The binder covers a broad, mostly helical surface of the LTXXQ motif protein from Gemmata, where arginines and lysines lie among nonpolar side chains. It is a minibinder of 94 residues.

Target: MHTFPVHSRKNSTSETAPRRRWRRWAVIMLLVIGGIVWAARPDPHLARAKELQSELFGSGAKNLSAEERKARFTEYREQVKHLSADQKWELSAPARERQKAEMERYFALSPKEKIKYLDERIDRSEKARKEREQKAAQGAGRPGGGGFGGGPSGAQKGAPGGAPGKAPRSSEELEKRRKESLARTTPEERAHADQFRKEMNDRRKQRGLPVRL

Starting binder: MDEIKEAFSELLEDIKLFVDDDDEEWKEIIEMLEEFLADDDEDDEEELMEDINLFRMMLYAMEEDNEDIKIFTDYFEDFYWDYIIDLVRREERQ

Co-folded model of the target and the binder:
């Protein structure tokens, strides 16, 4: 049986990609890339809110007049209304880092220094309570209008008319939001908060004051 | 839910007792707090907690000019963490 000629010309037809098909593919890729770029763009409300935050609450804030500060506060409120929960969380990072640092410092204190810290915090709270009582006694506060640190007194607050333009959330959505709120905290932060509350209440008892609930 | 909104309303009443009506910085904070209370969903305590850290940030900035603000910063910290601790307890009961 004899060999026959080899087929060596079957690879020359790979140029079946017409320019119309390539142009359509290129257009599709540009639309996909454009869509990705659009979706990845920074939220302008978040960016503006961060800028206003630095102007209002940064070192330069004292250079603003009262009218300039009011205008920026008003705009800040408007920008915040457009933000998601995650964006508000991001925006609050300076406050959260300050508290975290303060708790880390507290738990590094000696027992005597802890007592001083707790007493300073308790003294502020007691000063404020006394001033509130003084203003109420002078008729600055209305009797029966203010809530008091006692338990809720009744069901009269249980059913105000529904807020316009607000749809109730489902039970499933509410549970999801609660889990998201909890997940944004760390076990360390929760342990610090729980221990601090315990030490504060212990110090209040030692001073003969009511415990904080 | 009603307990948290009630506690927040009590805090707002305390703030109003401590500030003069003509304090523009406090007026803006009070308006933000009132807006959130007026914009409440019956069961939307989590939206209120999302905003409370923004209020803490605003209060921290004001402390540089007025140390009496720390009483409200302390209140907001306690209020937030009491809420988180209650969520932990709910999870443990399941």
């Amino acid at each position: 049986m004899h060999t026959f000629p080899v087929h060596s010309r079957k690879n020359s037809t790979s140029e079946t990609a017409p320019r119309r098909r390539w142009r359509r593919w290129a257009v599709i890729m540009l639309l996909v890339i454009g869509g990705i770029v659009w979706a990845a763009r920074p939220d302008p409300h978040l960016a503006r809110a961060k800028e206003l935050q630095s102007e209002l609450f940064g070192s330069g804030a004292k250079n603003l007049s009262a009218e300039e500060r009011k205008a920026r506060f008003t705009e800040y409120r408007e920008q915040v209304k457009h933000l998601s929960a995650d964006q508000k969380w991001e925006l609050s990072a300076p406050a959260r880092e300050r508290q975290k640092a303060e708790m880390e410092r507290y738990f590094a204190l000696s027992p005597k220094e802890k007592i001083k810290y707790l007493d300073e915090r308790i003294d502020r709270s007691e000063k404020a309570r006394k001033e509130r009582e003084q203003k109420a006694a002078q008729g600055a506060g209305r009797p029966g209008g203010g809530g008091f640190g006692g338990g809720p007194s009744g069901a009269q607050k249980g059913a105000p008319g529904g807020a316009p333009g607000k749809a109730p959330r489902s039970s499933e959505e509410l549970e999801k939001r609660r889990k998201e709120s909890l997940a944004r905290t760390t076990p360390e932060e929760r342990a610090h908060a729980d221990q601090f509350r315990k030490e504060m209440n212990d110090r209040r008892k030692q001073r003969g004051l009511p415990v904080r609930l | 839910m009603d307990e948290i909104k009630e506690a927040f309303s009590e805090l707002l009443e305390d703030i109003k007792l401590f500030v003069d009506d003509d304090d523009e910085e406090w007026k803006e904070i009070i308006e933000m707090l009132e807006e959130f209370l007026a914009d409440d969903d019956e069961d939307d305590e989590e939206e209120l907690m999302e905003d409370i850290n923004l209020f803490r940030m605003m209060l921290y900035a004001m402390e540089e000019d007025n140390e009496d603000i720390k009483i409200f910063t302390d209140y907001f910290e306690d209020f937030y963490w009491d809420y988180i601790i209650d969520l932990v307890r709910r999870e443990e009961r399941q």

All structures and binding effects here are computed, so they are plausible estimates rather than measurements. Every change is in the binder, and the residues it contacts belong to the target.

## Mutant 1

What do F18→M, D41→Q, E45→I and K70→R do to the starting design?

Prediction: Computed binding goes down sharply. Originally, F18 rests against target A128 and E131, and K70 against target R124, while D41 and E45 make little or no contact. The mutant has no reliable placement, so the cause is unclear.

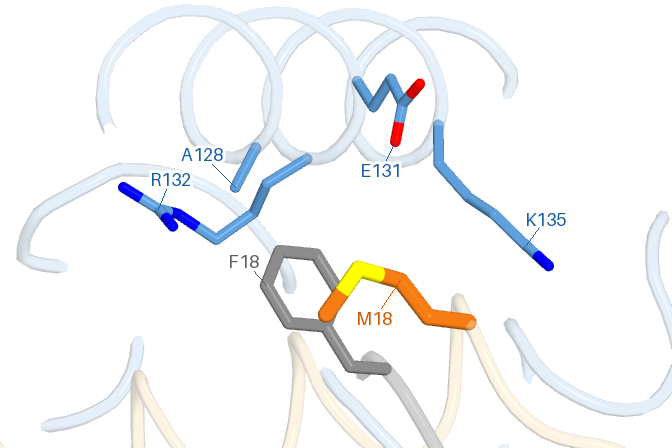
F18→M near target A128, E131, R132 and K135, with the old side chain gray, the new one orange and target residues blue. In every panel, a dashed line is a polar contact in that particular model; only those that persist from model to model count as bonds in the text.

## Mutant 2

How does the starting design respond to E35→V, E63→M, E77→F and E91→A?

Prediction: The set is predicted to impair binding severely. E63 and E77 lose the charges that pair with target R98 and R121. Those salt bridges may matter, but no dependable complex emerges to show it.

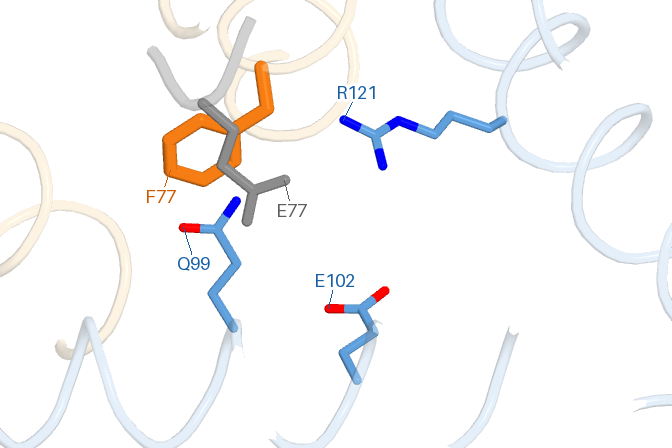
E77→F near target Q99, E102 and R121, with the mutant laid onto the earlier pose.

## Mutant 3

What follows from D51→S, A61→G, K70→N and L87→V?

Prediction: Computed binding falls steeply. The mutant cannot be placed with confidence. Its shorter side chains may give up packing, that of A61 on target F57 and L87 on target R178 and L182. Serine also lacks the charge that pairs D51 with target K88.

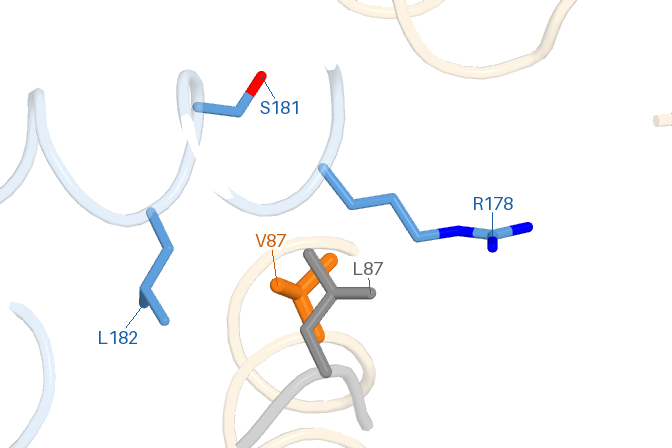
L87→V near target R178, S181 and L182.

## Mutant 4

What is the effect of L54→V, K70→L and L87→M?

Prediction: Computed binding goes down. L54 nestles among target V80, K88, L91 and S92, whereas the shorter valine reaches only Y76 and K88. L70 and M87 keep their predecessors' packing partners, so poorer filling at 54 is a plausible cause, though salt bridges also disappear elsewhere.

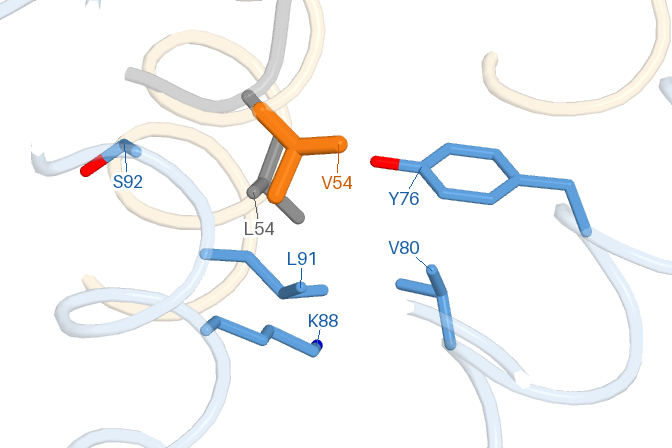
L54→V among target Y76, V80, K88, L91 and S92.

## Mutant 5

How do E25→R, M32→F and D74→T fare?

Prediction: They are predicted to impair binding greatly. The changes remove the acids that pair with target R69, R121 and R124, and enlarge the side chain against target R77. With no trustworthy pose, none can be singled out.

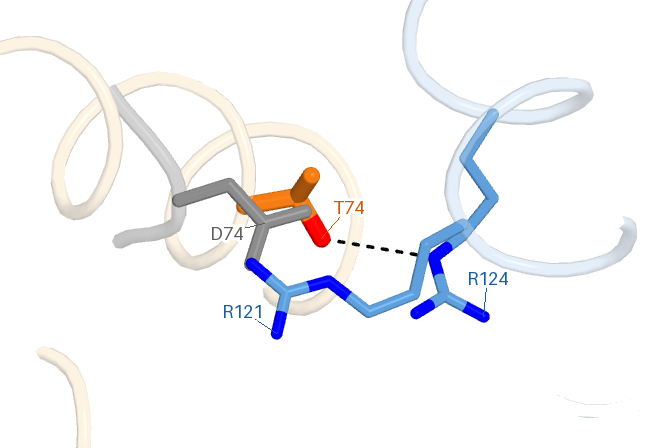
D74→T near target R121 and R124.

## Mutant 6

What happens with E47→T, D51→W, M57→Y and W81→N?

Prediction: Computed binding stays about level, and the starting design remains the running best. In a shifted pose, W51 trades the salt bridge to target K88 for packing on F73, Y76 and R77, while T47 hydrogen-bonds to K88. N81 keeps target Q99 and A193 but leaves T185, E189 and R190. Gains and losses may cancel.

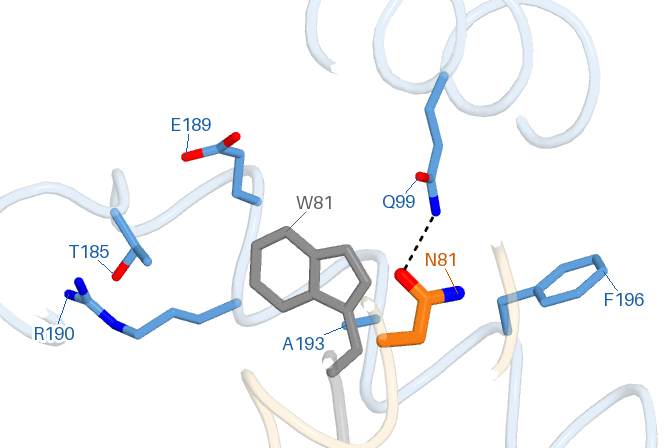
W81→N near target Q99, T185, E189, R190, A193 and F196.

## Mutant 7

Where do E28→P, D41→E and I84→L take the design?

Prediction: Computed binding goes down. P28 loses the salt bridge to target R77, and proline may strain its helix. L84 retains target T185 but lets go of S181 and R190, suggesting that isoleucine's shape fits better. Position 41 still makes no lasting contact.

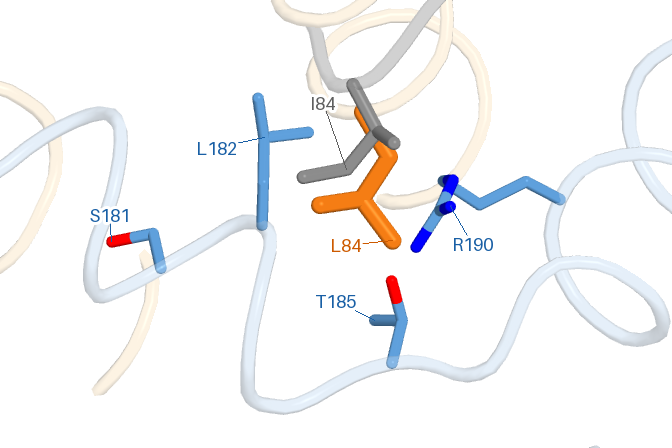
I84→L near target S181, L182, T185 and R190.

## Mutant 8

What comes of F18→Y, I71→Q, D74→T and D82→S?

Prediction: This combination is predicted to impair binding. The pose moves, and positions 18 and 71 both leave target A128. T74 offers a hydrogen bond to target R124 in place of salt bridges to R121 and R124, and S82 only grazes target R197. These losses cannot be weighed separately.

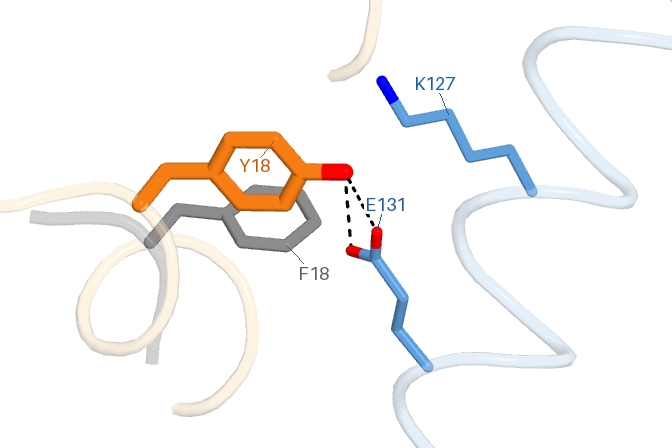
F18→Y near target K127 and E131, with the old binder laid onto the new pose.

## Mutant 9

What do E50→F, Y75→I and W81→L bring?

Prediction: Computed binding goes up, and this mutant becomes the running best. E50 lies against target A85, whereas in the shifted pose F50 meets V80, L91 and K88, a largely nonpolar patch suited to a ring. L81 gives up some of tryptophan's contacts but keeps target A193 and reaches F196. I75 hardly meets the target. Better hydrophobic packing may explain the gain, though no change is tested alone.

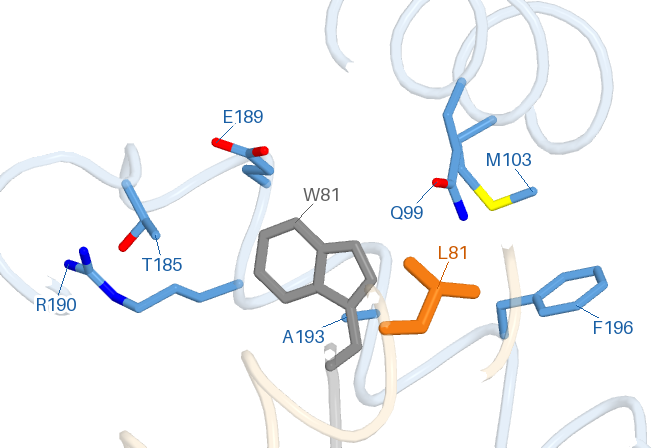
W81→L near target Q99, M103, T185, E189, R190, A193 and F196.

## Mutant 10

Starting from mutant 9, what do E28→A, M57→F, R90→V and E91→A do?

Prediction: They are predicted to impair binding. The alanines forfeit salt bridges, from 28 to target R69 and from 91 to target R178. Binder F57 swaps target A95 for target F57, and V90 removes a like-charge pairing with R178 along with its packing. Lost charge pairing may contribute, but the pose also moves.

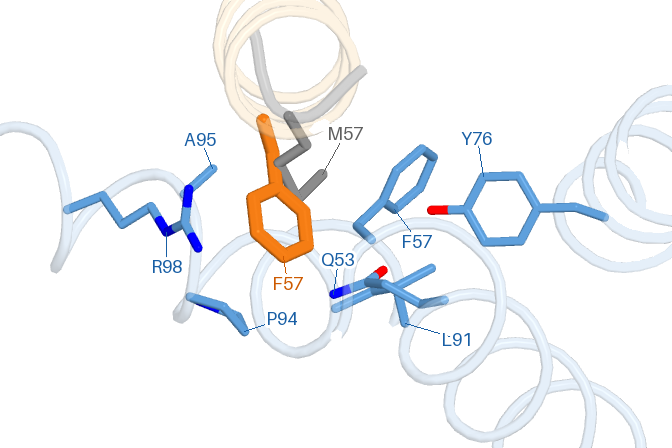
Binder M57→F near target Q53, F57, Y76, L91, P94, A95 and R98.

## Mutant 11

How does the running best take S9→D, D74→N and Y83→L?

Prediction: Computed binding is essentially unchanged, so mutant 9 is kept. N74 still lies against target R121 but has no salt bridges, and L83 loses the hydrogen bond to target S181. Position 9 stays off the interface. The acid at 74 appears dispensable here, perhaps offset by new packing elsewhere.

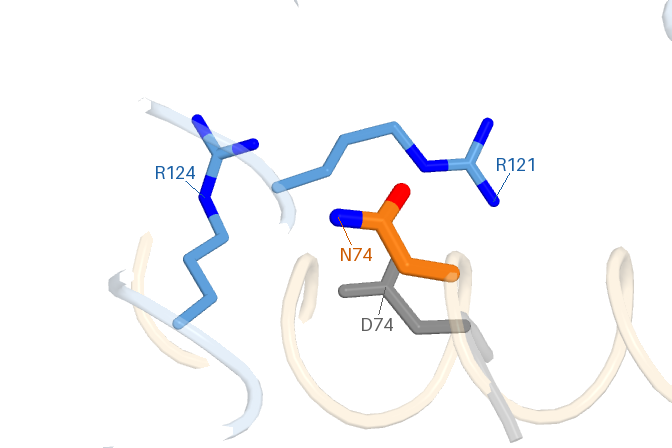
D74→N near target R121 and R124.

## Mutant 12

What results from E3→G, E25→R, I71→Q and D82→S?

Prediction: The set is predicted to improve binding and becomes the running best. As the pose shifts, R25 lies along target R69, which E25 only brushes. Q71 keeps target A128 but leaves R124. S82 replaces salt bridges to target R197 and R212 with a hydrogen bond to R197, and G3 makes no steady contact. These contacts do not readily explain the gain. All but E3→G also occur in mutants 5 or 8, so context seems important.

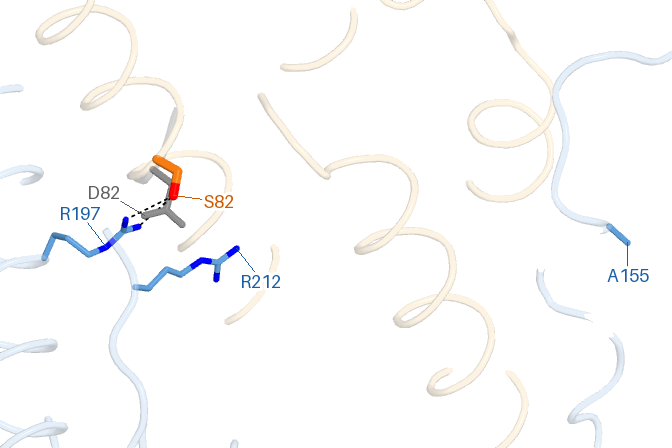
D82→S near target A155, R197 and R212.

## Mutant 13

Applied to mutant 12, what do D40→L, E46→D, Q71→M and I85→S do?

Prediction: Computed binding drops substantially. The shorter D46 keeps its salt bridge to target R184 but loses R177. S85 gives up packing on target A193 and D194 and hydrogen-bonds to D194 and R197. M71 adds target R124, and L40 has no stable partner. Lost nonpolar bulk at 85 is one candidate cause.

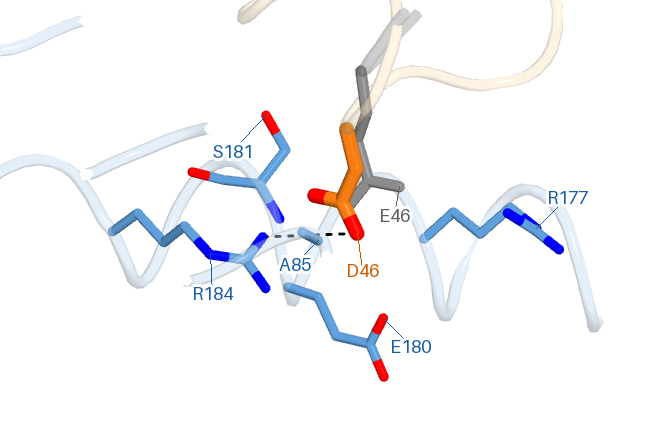
E46→D near target A85, R177, E180, S181 and R184.

## Mutant 14

What about E46→D with A61→S and V88→A?

Prediction: Computed binding holds roughly steady, and mutant 12 stays. S61 and A88 preserve contact with target F57 and R190, respectively. D46 again loses target R177, so that loss alone is unlikely to explain mutant 13.

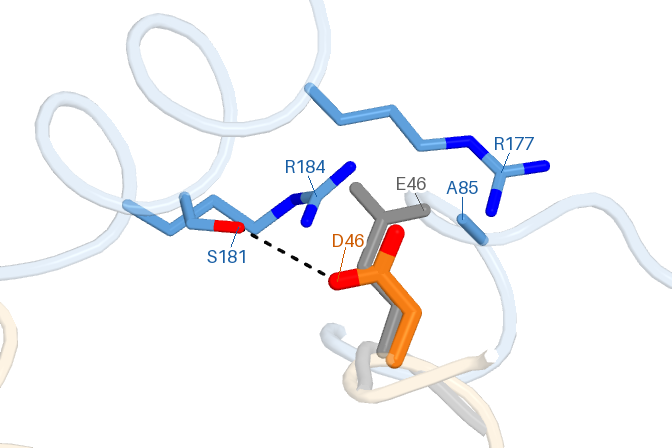
E46→D near target A85, R177, S181 and R184.

## Mutant 15

How do F50→Y, D74→N, L81→N and I85→V play out?

Prediction: Computed binding goes down. Y50 loses target L91, polar N81 loses target F196, and N74 lacks salt bridges, while V85 keeps isoleucine's partners. Thinner hydrophobic packing may be responsible, although N74 and N81 each appear earlier in mutants with no net effect.

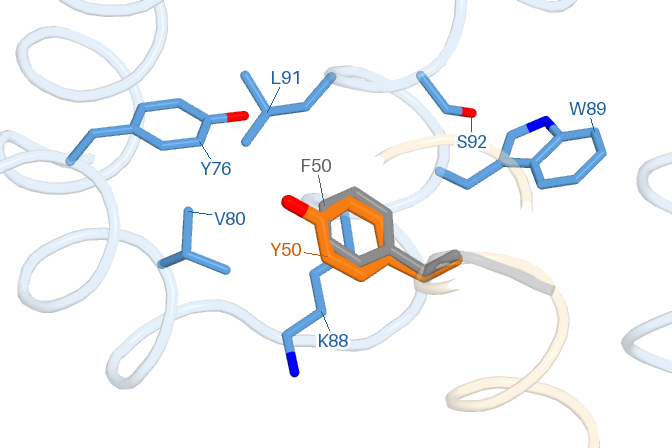
F50→Y among target Y76, V80, K88, W89, L91 and S92.

## The final design

Mutant 12 is the overall best, with far better predicted binding than the start. It carries E50→F, Y75→I and W81→L, plus E3→G, E25→R, I71→Q and D82→S.

Final binder: MDGIKEAFSELLEDIKLFVDDDDERWKEIIEMLEEFLADDDEDDEEELMFDINLFRMMLYAMEEDNEDIKQFTDIFEDFYLSYIIDLVRREERQ

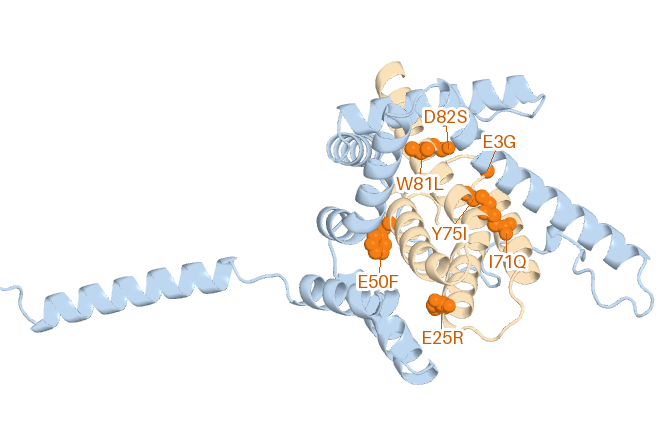
The whole final complex, with the target pale blue, the binder pale orange and side chains differing from the start as orange spheres.

## What the target wants

The predictions favor nonpolar side chains along the binder's third and fourth helices. Phenylalanine at 50 covers target V80 and L91, while L54, M57 and M58 pack around target Q53, F57, F73 and Y76. Leucine at 81 reaches target F196, and isoleucines at 84 and 85 lie along target T185, R190, A193 and D194.

Around this packing, the favored design pairs acids with target arginines: E28 with R69, E63 with R98, E77 with R121 and E91 with R178. Not every salt bridge seems necessary, since neutral residues at 74 and 82 and a shorter acid at 46 are tolerated in some settings.

The predictions argue against removing the acid at 28, shortening 54, reshaping 84, or adding polarity at 50 and 85 of the final design. Because the changes come in groups, each of these cautions remains an inference.